Design review of a minibinder against an MxaD family protein

The target was an MxaD family protein from Streptosporangiaceae.

Target sequence: MAEQHIDITCHSPSGPERIWALLSDASTWSNWAPFDDSGLESPGSPAPDGVGAVRVFRRGRKVTRERVIVFDEPRHFAYELLHGIPARDYRADVTLEPLPGGGTAIRWRSRFRGRLPGQGPVVRLLLRRFIEDLVQRLARY

Starting binder sequence: QPKYTKSEMIAELLDLLEDYEDVKADMEDEVEQEVEESKDPKNKKDKKKKFKKKLKKFDKEFKKPLKVLMKNMKKMLASQ

Predicted starting complex, target first:
């Protein structure tokens, strides 16, 4: 099955350190993202949020778990999906680049495959809309 | 041979339908935010129309890949 790609950039007036504080701390996500609950299931290195951390997010009955795989504060955060999206080999990379004159370019890139023939494009359209909303919320929070 | 049972394929579809409903809810919130930020009284009156327009555009984009997926699932079930 073909690999799917999502690549979204949004500009924020906030500096990279402020955005990083929100992004890297799963417990903040229920405040700015469309989740009912969010938090750290198990810590990573450096503690608590670094590489190996498992983060859990709930919206209604749906539970998503992800593992942190890159934690280059305050510029590059990456994670892989453990559970919760009908996809396999899911990875997301979020980069924060300072803009001339202040603010940050937030770039959110995802790649994954569907589990069934033709599933990938369906998931991509749904997930692209979710990530667009997510990045805009992060940018303005 | 297929690695998926009928029950597993149905579960994948239901999962996608739940995601679709979440996207719809997020679109409604997005429209509400856009209307609030505009401060234009005409935009506030047109909130429902703006939501329906965004949803219709999304549904057009979604229709074809959903049909392809359902066709493939039918083929996989028929081969069992």
């Amino acid at each position: 099955m073909a690999e799917q790609h999502i690549d979204i950039t949004c500009h924020s007036p906030s500096g990279p350190e402020r955005i990083w504080a929100l992004l890297s701390d799963a417990s903040t996500w229920s405040n700015w993202a469309p989740f009912d609950d969010s938090g750290l299931e198990s810590p990573g290195s450096p503690a608590p949020d670094g590489v190996g951390a498992v983060r859990v997010f709930r919206r209604g009955r749906k539970v998503t778990r992800e593992r942190v795989i890159v934690f280059d504060e305050p510029r590059h955060f990456a994670y892989e999906l453990l559970h919760g999206i009908p996809a396999r080999d899911y990875r997301a990379d979020v980069t924060l680049e300072p803009l001339p004159g202040g603010g940050t370019a937030i770039r959110w890139r995802s790649r994954f495959r569907g589990r069934l023939p033709g599933q990938g494009p369906v998931v991509r359209l749904l997930l692209r809309r979710f990530i667009e909303d997510l990045v805009q919320r992060l940018a303005r929070y | 041979q297929p690695k998926y049972t009928k029950s597993e394929m149905i579960a994948e579809l239901l999962d996608l339908l739940e995601d679709y409903e979440d996207v719809k809810a997020d679109m409604e919130d997005e429209v509400e935010q856009e209307v609030e930020e505009s401060k234009d009284p005409k935009n506030k009156k047109d909130k429902k129309k703006k939501f329906k327009k965004k949803l219709k555009k999304f549904d057009k984009e979604f229709k074809k890949p959903l049909k392809v997926l359902m066709k493939n699932m039918k083929k996989m079930l028929a081969s069992q």

All structures and binding outcomes described here were computed, not measured.

The first candidate introduced Leu16Thr and Glu36Ala into the starting binder, the initial baseline. Predicted binding was weaker. On binder helix 1, Leu16 had rested against target Pro86, Val122 and Leu126; threonine kept only Val122 of these and added a hydrogen bond to target Gln119. Binder position 36 made no consistent contact in either form, so lost hydrophobic coverage was the likelier cause, though the substitutions were not separated.

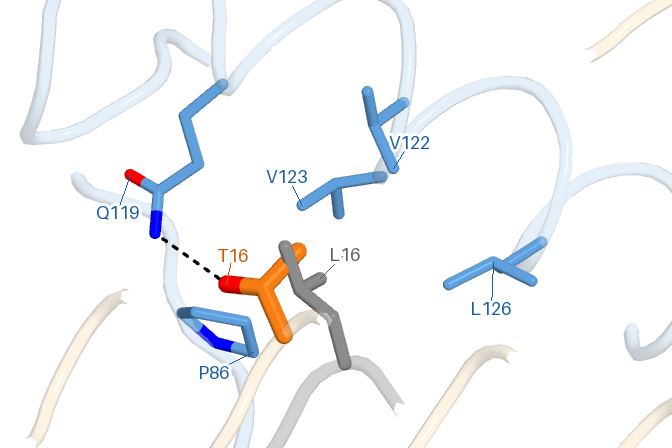
Leu16Thr, with the old side chain gray, the new one orange, and target residues including Pro86, Val122 and Leu126 blue. Here and below, any dashes link polar atoms that lie close in one sampled model; a bond that most other predictions lack is treated as absent in the text.

Glu30Ser, further along helix 1, left predicted binding about the same and was not kept. A salt bridge to target Arg129 gave way to hydrogen bonds with target Asp133 and Arg137, possibly an even trade of polar contacts.

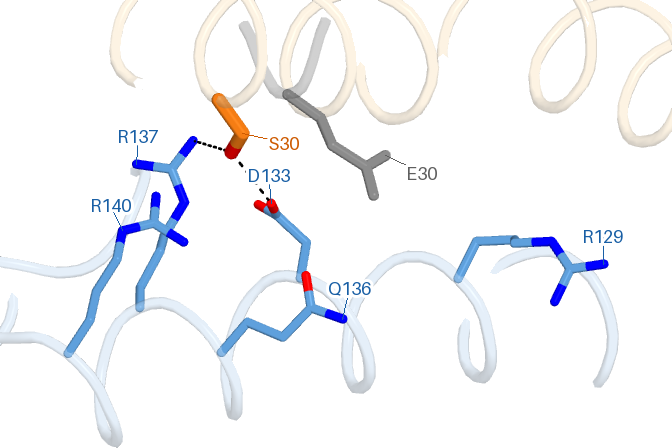
Glu30Ser beside target Arg129, Asp133 and Arg137.

With Asp26Lys on helix 1 and Leu66Glu on helix 2, predicted binding was far weaker, and the binder could not be placed reliably. Asp26 had formed a salt bridge with target Arg59 while lying near target Asp133, and Leu66 had grazed target Val122. Lysine might have repelled the arginine, or glutamate might have suited its nonpolar surroundings poorly.

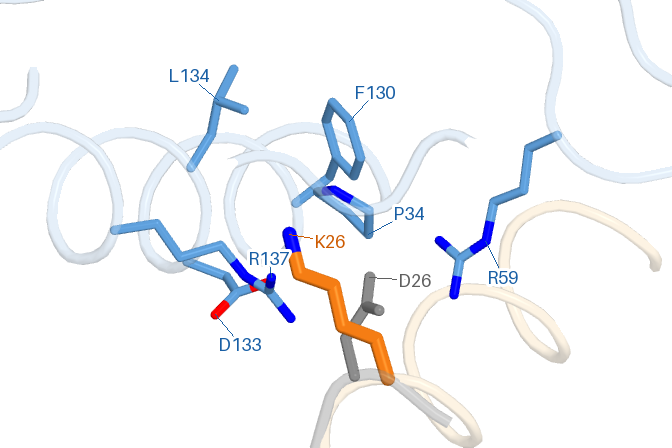
Asp26Lys overlaid on the baseline pose, near target Arg59 and Asp133.

Leu66His on its own weakened predicted binding. Both side chains only brushed target Val122, so the direct contacts did not explain the result. Binder Leu16 lost its packing against that valine, suggesting an indirect disturbance.

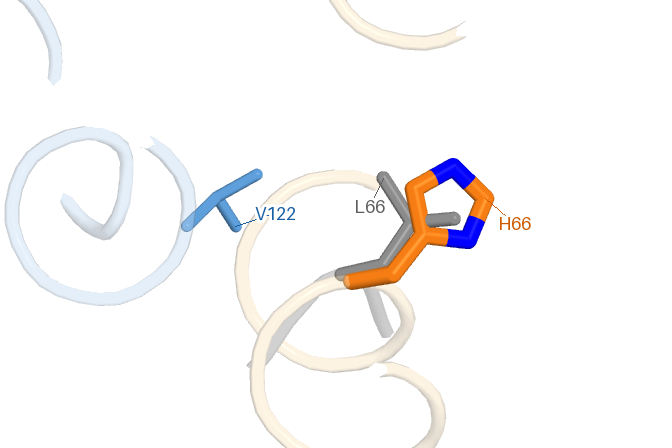
Leu66His next to target Val122.

A candidate combining Glu18Arg and Asp22Asn on helix 1 was predicted to bind about as well as the baseline, which stayed in place. Arg18 gave up a marginal contact with target Lys62. Asn22 still lay against target Arg59 without the salt bridge, suggesting that this charge pair was dispensable here.

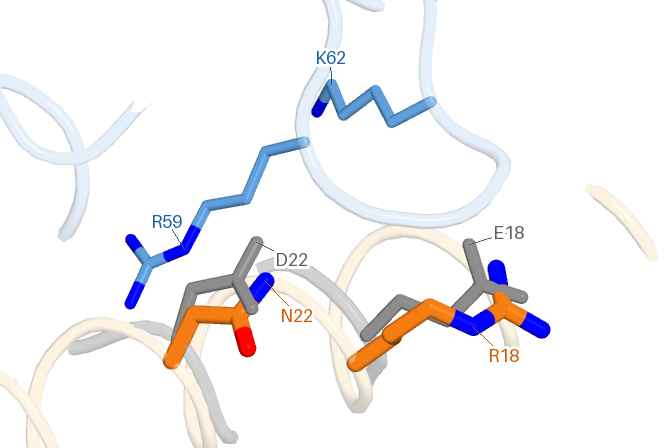
Asp22Asn and Glu18Arg with target Arg59 and Lys62.

Glu12Tyr, on helix 1, gave weaker predicted binding. Glutamate had made a salt bridge to target Arg115 and a hydrogen bond to target Gln119 while touching target Leu116. Tyrosine lay against target Pro86, Leu116 and Gln119, but the wider packing apparently did not repay the lost polar interactions.

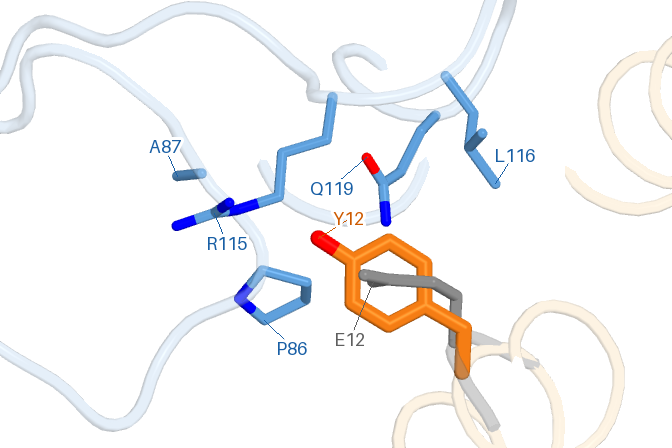
Glu12Tyr among target Pro86, Arg115, Leu116 and Gln119.

For Met27Asp, also on helix 1, predicted binding was weaker. Methionine had lain along target Arg129, and aspartate formed a salt bridge with it instead, while binder Val23 lost contact with target Leu126. A charge pair must compete with water, and this one was perhaps worth less than the packing it replaced.

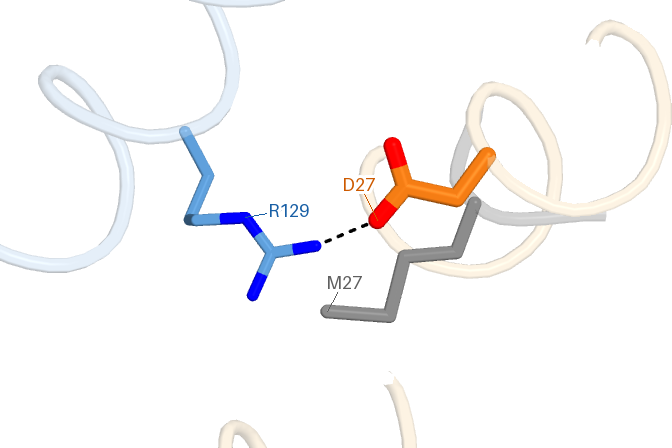
Met27Asp beside target Arg129.

Asn72Glu, on helix 2, made little difference to predicted binding and was not adopted. Glutamate stayed against target Pro117 but lost the hydrogen bond to its backbone, which therefore seemed nonessential. The salt bridge from binder Asp22 to target Arg59 also disappeared, making its loss a poor explanation for outcomes elsewhere.

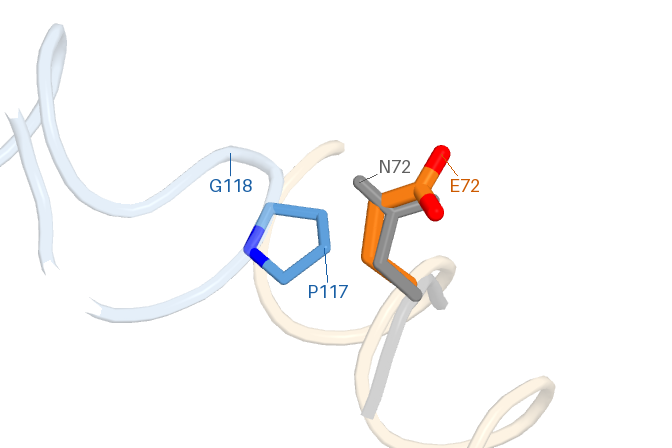
Asn72Glu with target Pro117 and Gly118.

Leu69Ser, a turn earlier on helix 2, made predicted binding far weaker. Leucine had covered target Gly118, Gln119 and Val122, which the small, polar serine hardly reached. Binder Asn72 and Met76 lost contacts too, so the leucine probably anchored this end of the helix.

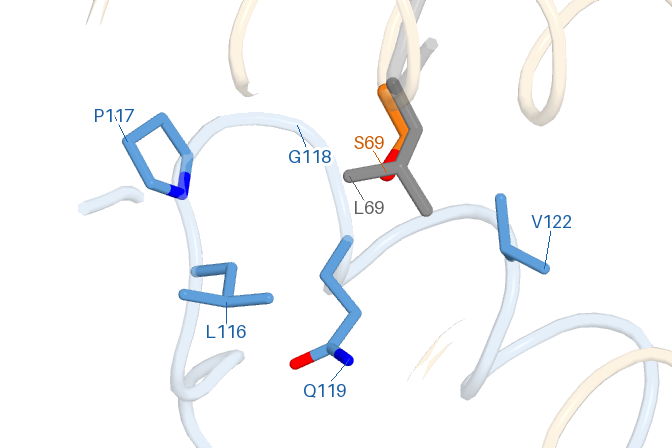
Leu69Ser facing target Gly118, Gln119 and Val122.

When Met27Asp was paired with Leu69Gly, predicted binding was far weaker, with no dependable model of the complex. Glycine removed the side chain that had covered target Val122 and may also have loosened the helix. The result agreed with the earlier single substitutions at both positions, but could not be apportioned between them.

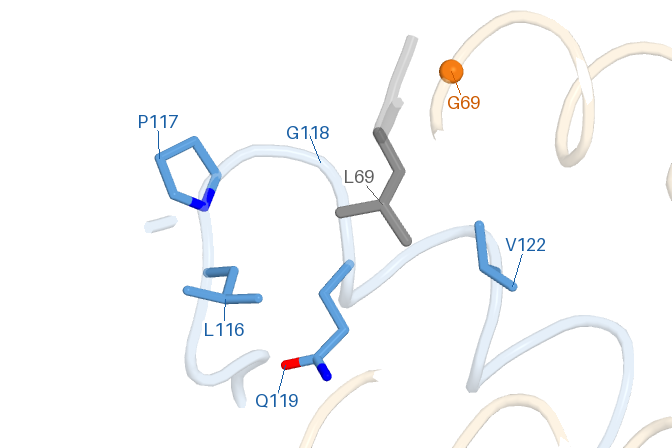
Leu69Gly superimposed on the baseline pose, near target Gly118, Gln119 and Val122.

Tyr4Gly with Glu18Arg weakened predicted binding. Tyr4, in the binder's N-terminal loop, had leaned on target Arg115 and Leu116, whereas glycine held no lasting contact. Arg18 now sat near target Arg61, another positive charge. Either lost packing or repulsion could have contributed, although Glu18Arg had been tolerated alongside Asp22Asn.

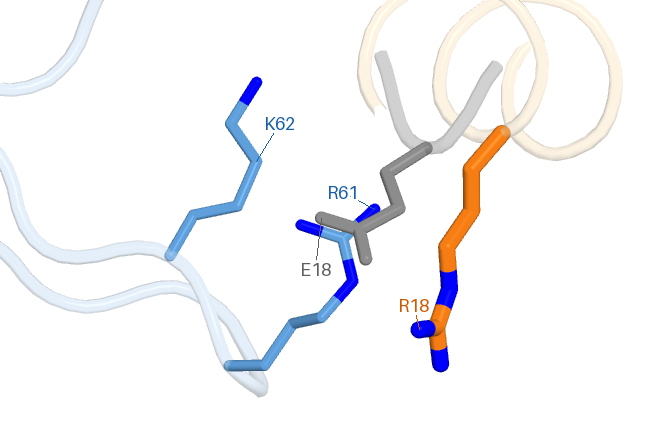
Glu18Arg near target Arg61 and Lys62.

The candidate carrying Met9Phe and Asp15Ala, both on helix 1, had weaker predicted binding. Position 9 made no consistent target contact before or after, while Ala15 gave up a salt bridge and a backbone hydrogen bond with target Lys62. That loss was a plausible cause, but an effect of the bulkier phenylalanine could not be excluded.

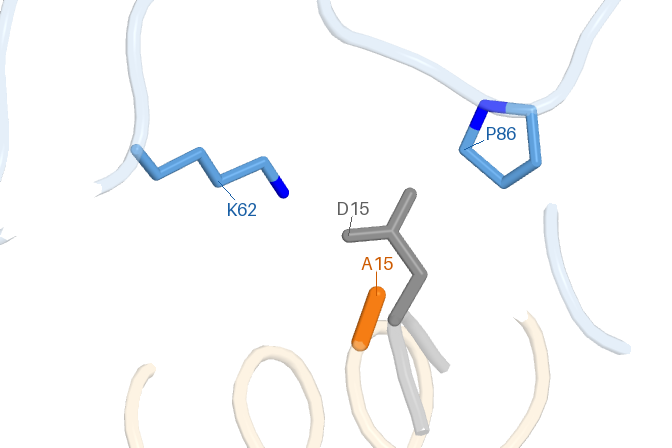
Asp15Ala with target Lys62 and Pro86.

Asp19Met, on helix 1, made predicted binding stronger, and this candidate became the baseline. Aspartate had formed a salt bridge with target Lys62; methionine instead reached target Ile85, Pro86, Leu126 and Leu127. Its long, flexible side chain probably helped by burying that hydrophobic patch. Meanwhile, binder Asp22 gained a salt bridge to the lysine, and binder Asp15 settled against target Pro86.

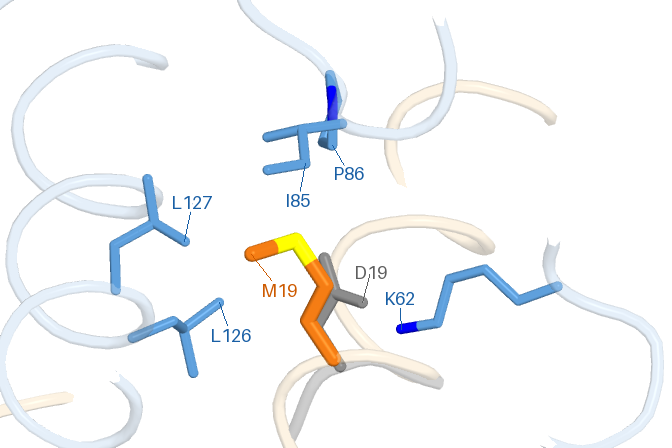
Asp19Met among target Lys62, Ile85, Pro86, Leu126 and Leu127.

On the Met19 baseline, Tyr4Pro left predicted binding essentially unchanged and was not carried forward. Proline rested on target Leu116 as tyrosine had, suggesting that a modest nonpolar contact sufficed in this binder loop.

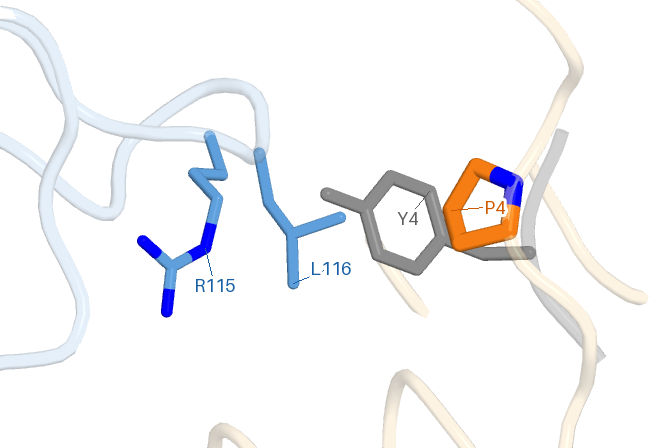
Tyr4Pro beside target Arg115 and Leu116.

Leu16Ser together with Leu66Ala gave far weaker predicted binding. Serine exchanged packing on target Pro86 and Val122 for a hydrogen bond to target Gln119, much as threonine had, while binder position 66 remained at the fringe of target Val122. Lost hydrophobic contact at position 16 was again a likely factor, though shrinking Leu66 may also have disturbed the binder's own packing.

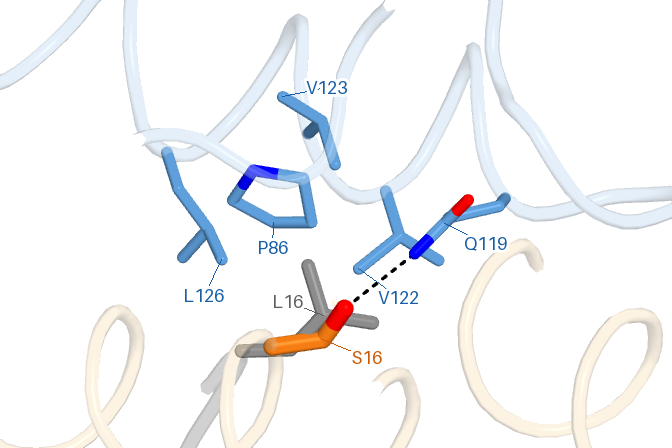
Leu16Ser with target Pro86, Gln119 and Val122.

With Glu61Gln and Pro65Lys on helix 2, predicted binding was far weaker, and no trustworthy binding arrangement emerged. Glu61 had lain against target Leu125, and Pro65 against target Pro121 and Val122. Placing a charged lysine on that nonpolar surface may have been costly, but neither substitution was tested alone.

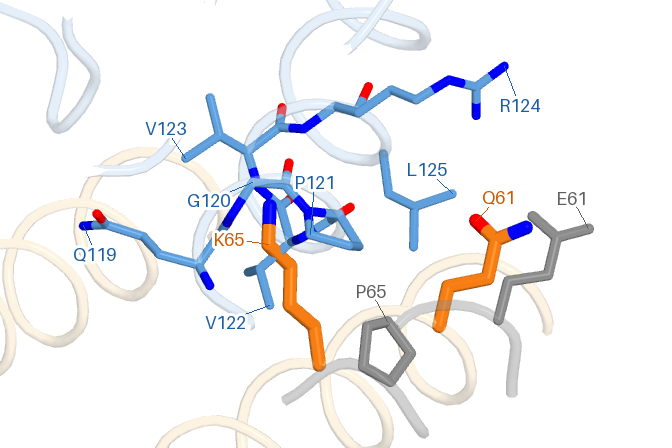
Pro65Lys and Glu61Gln overlaid on the baseline pose, near target Pro121, Val122 and Leu125.

Asp15Ala combined with Pro65Leu strengthened predicted binding, and both substitutions joined Met19 in the baseline. Leu65 kept proline's contacts with target Pro121 and Val122 and added target Leu125; leucine also generally suits a helix better. Ala15 retained the contact with target Pro86, and since Asp15 no longer bonded to target Lys62 after Asp19Met, its removal may have cost less than before. The gain could not be assigned to either substitution alone.

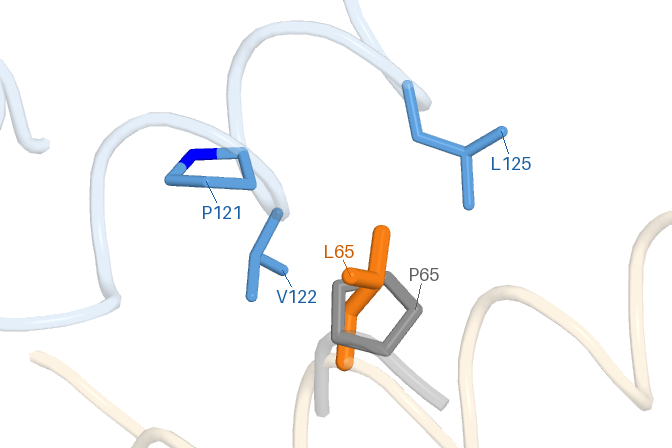
Pro65Leu facing target Pro121, Val122 and Leu125.

The best design overall carried Asp15Ala, Asp19Met and Pro65Leu. Its predicted binding was far stronger than that of the starting binder, and its interface was modelled with confidence.

Final binder sequence: QPKYTKSEMIAELLALLEMYEDVKADMEDEVEQEVEESKDPKNKKDKKKKFKKKLKKFDKEFKKLLKVLMKNMKKMLASQ

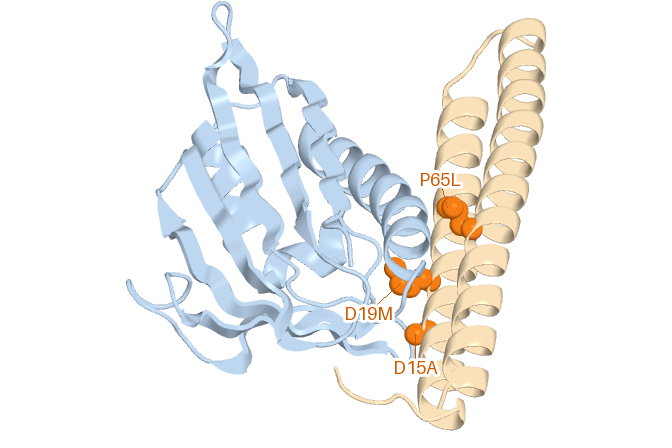
The final complex, with the target pale blue, the binder pale orange and the side chains that differ from the start as orange spheres.

The predictions favored hydrophobic coverage of target Pro86 and of the helical surface formed by target Pro121, Val122, Leu125, Leu126 and Leu127. Binder Leu16, Met19, Leu65 and Leu69 supplied it with sizeable nonpolar side chains, and single substitutions gave the clearest evidence at positions 19 and 69. Binder Tyr20, Val23, Phe58 and Phe62 lined the same surface but were never varied. Around that core, the predictions preferred glutamate to tyrosine at binder position 12, facing target Arg115 and Gln119, methionine to aspartate at 27, and leucine at 66 despite its slight contact. Binder positions 18, 22, 30 and 72 tolerated some polar alternatives, position 4 accepted proline, and alanine at 15 was compatible with Met19 and Leu65.

The changes to avoid, by these predictions, were small or polar residues at binder positions 16 and 69, and trading established packing for a hydrogen bond or salt bridge. Lysine at 26 or 65, glutamate at 66 and glycine at 4 also deserved caution, although each was seen only alongside another substitution.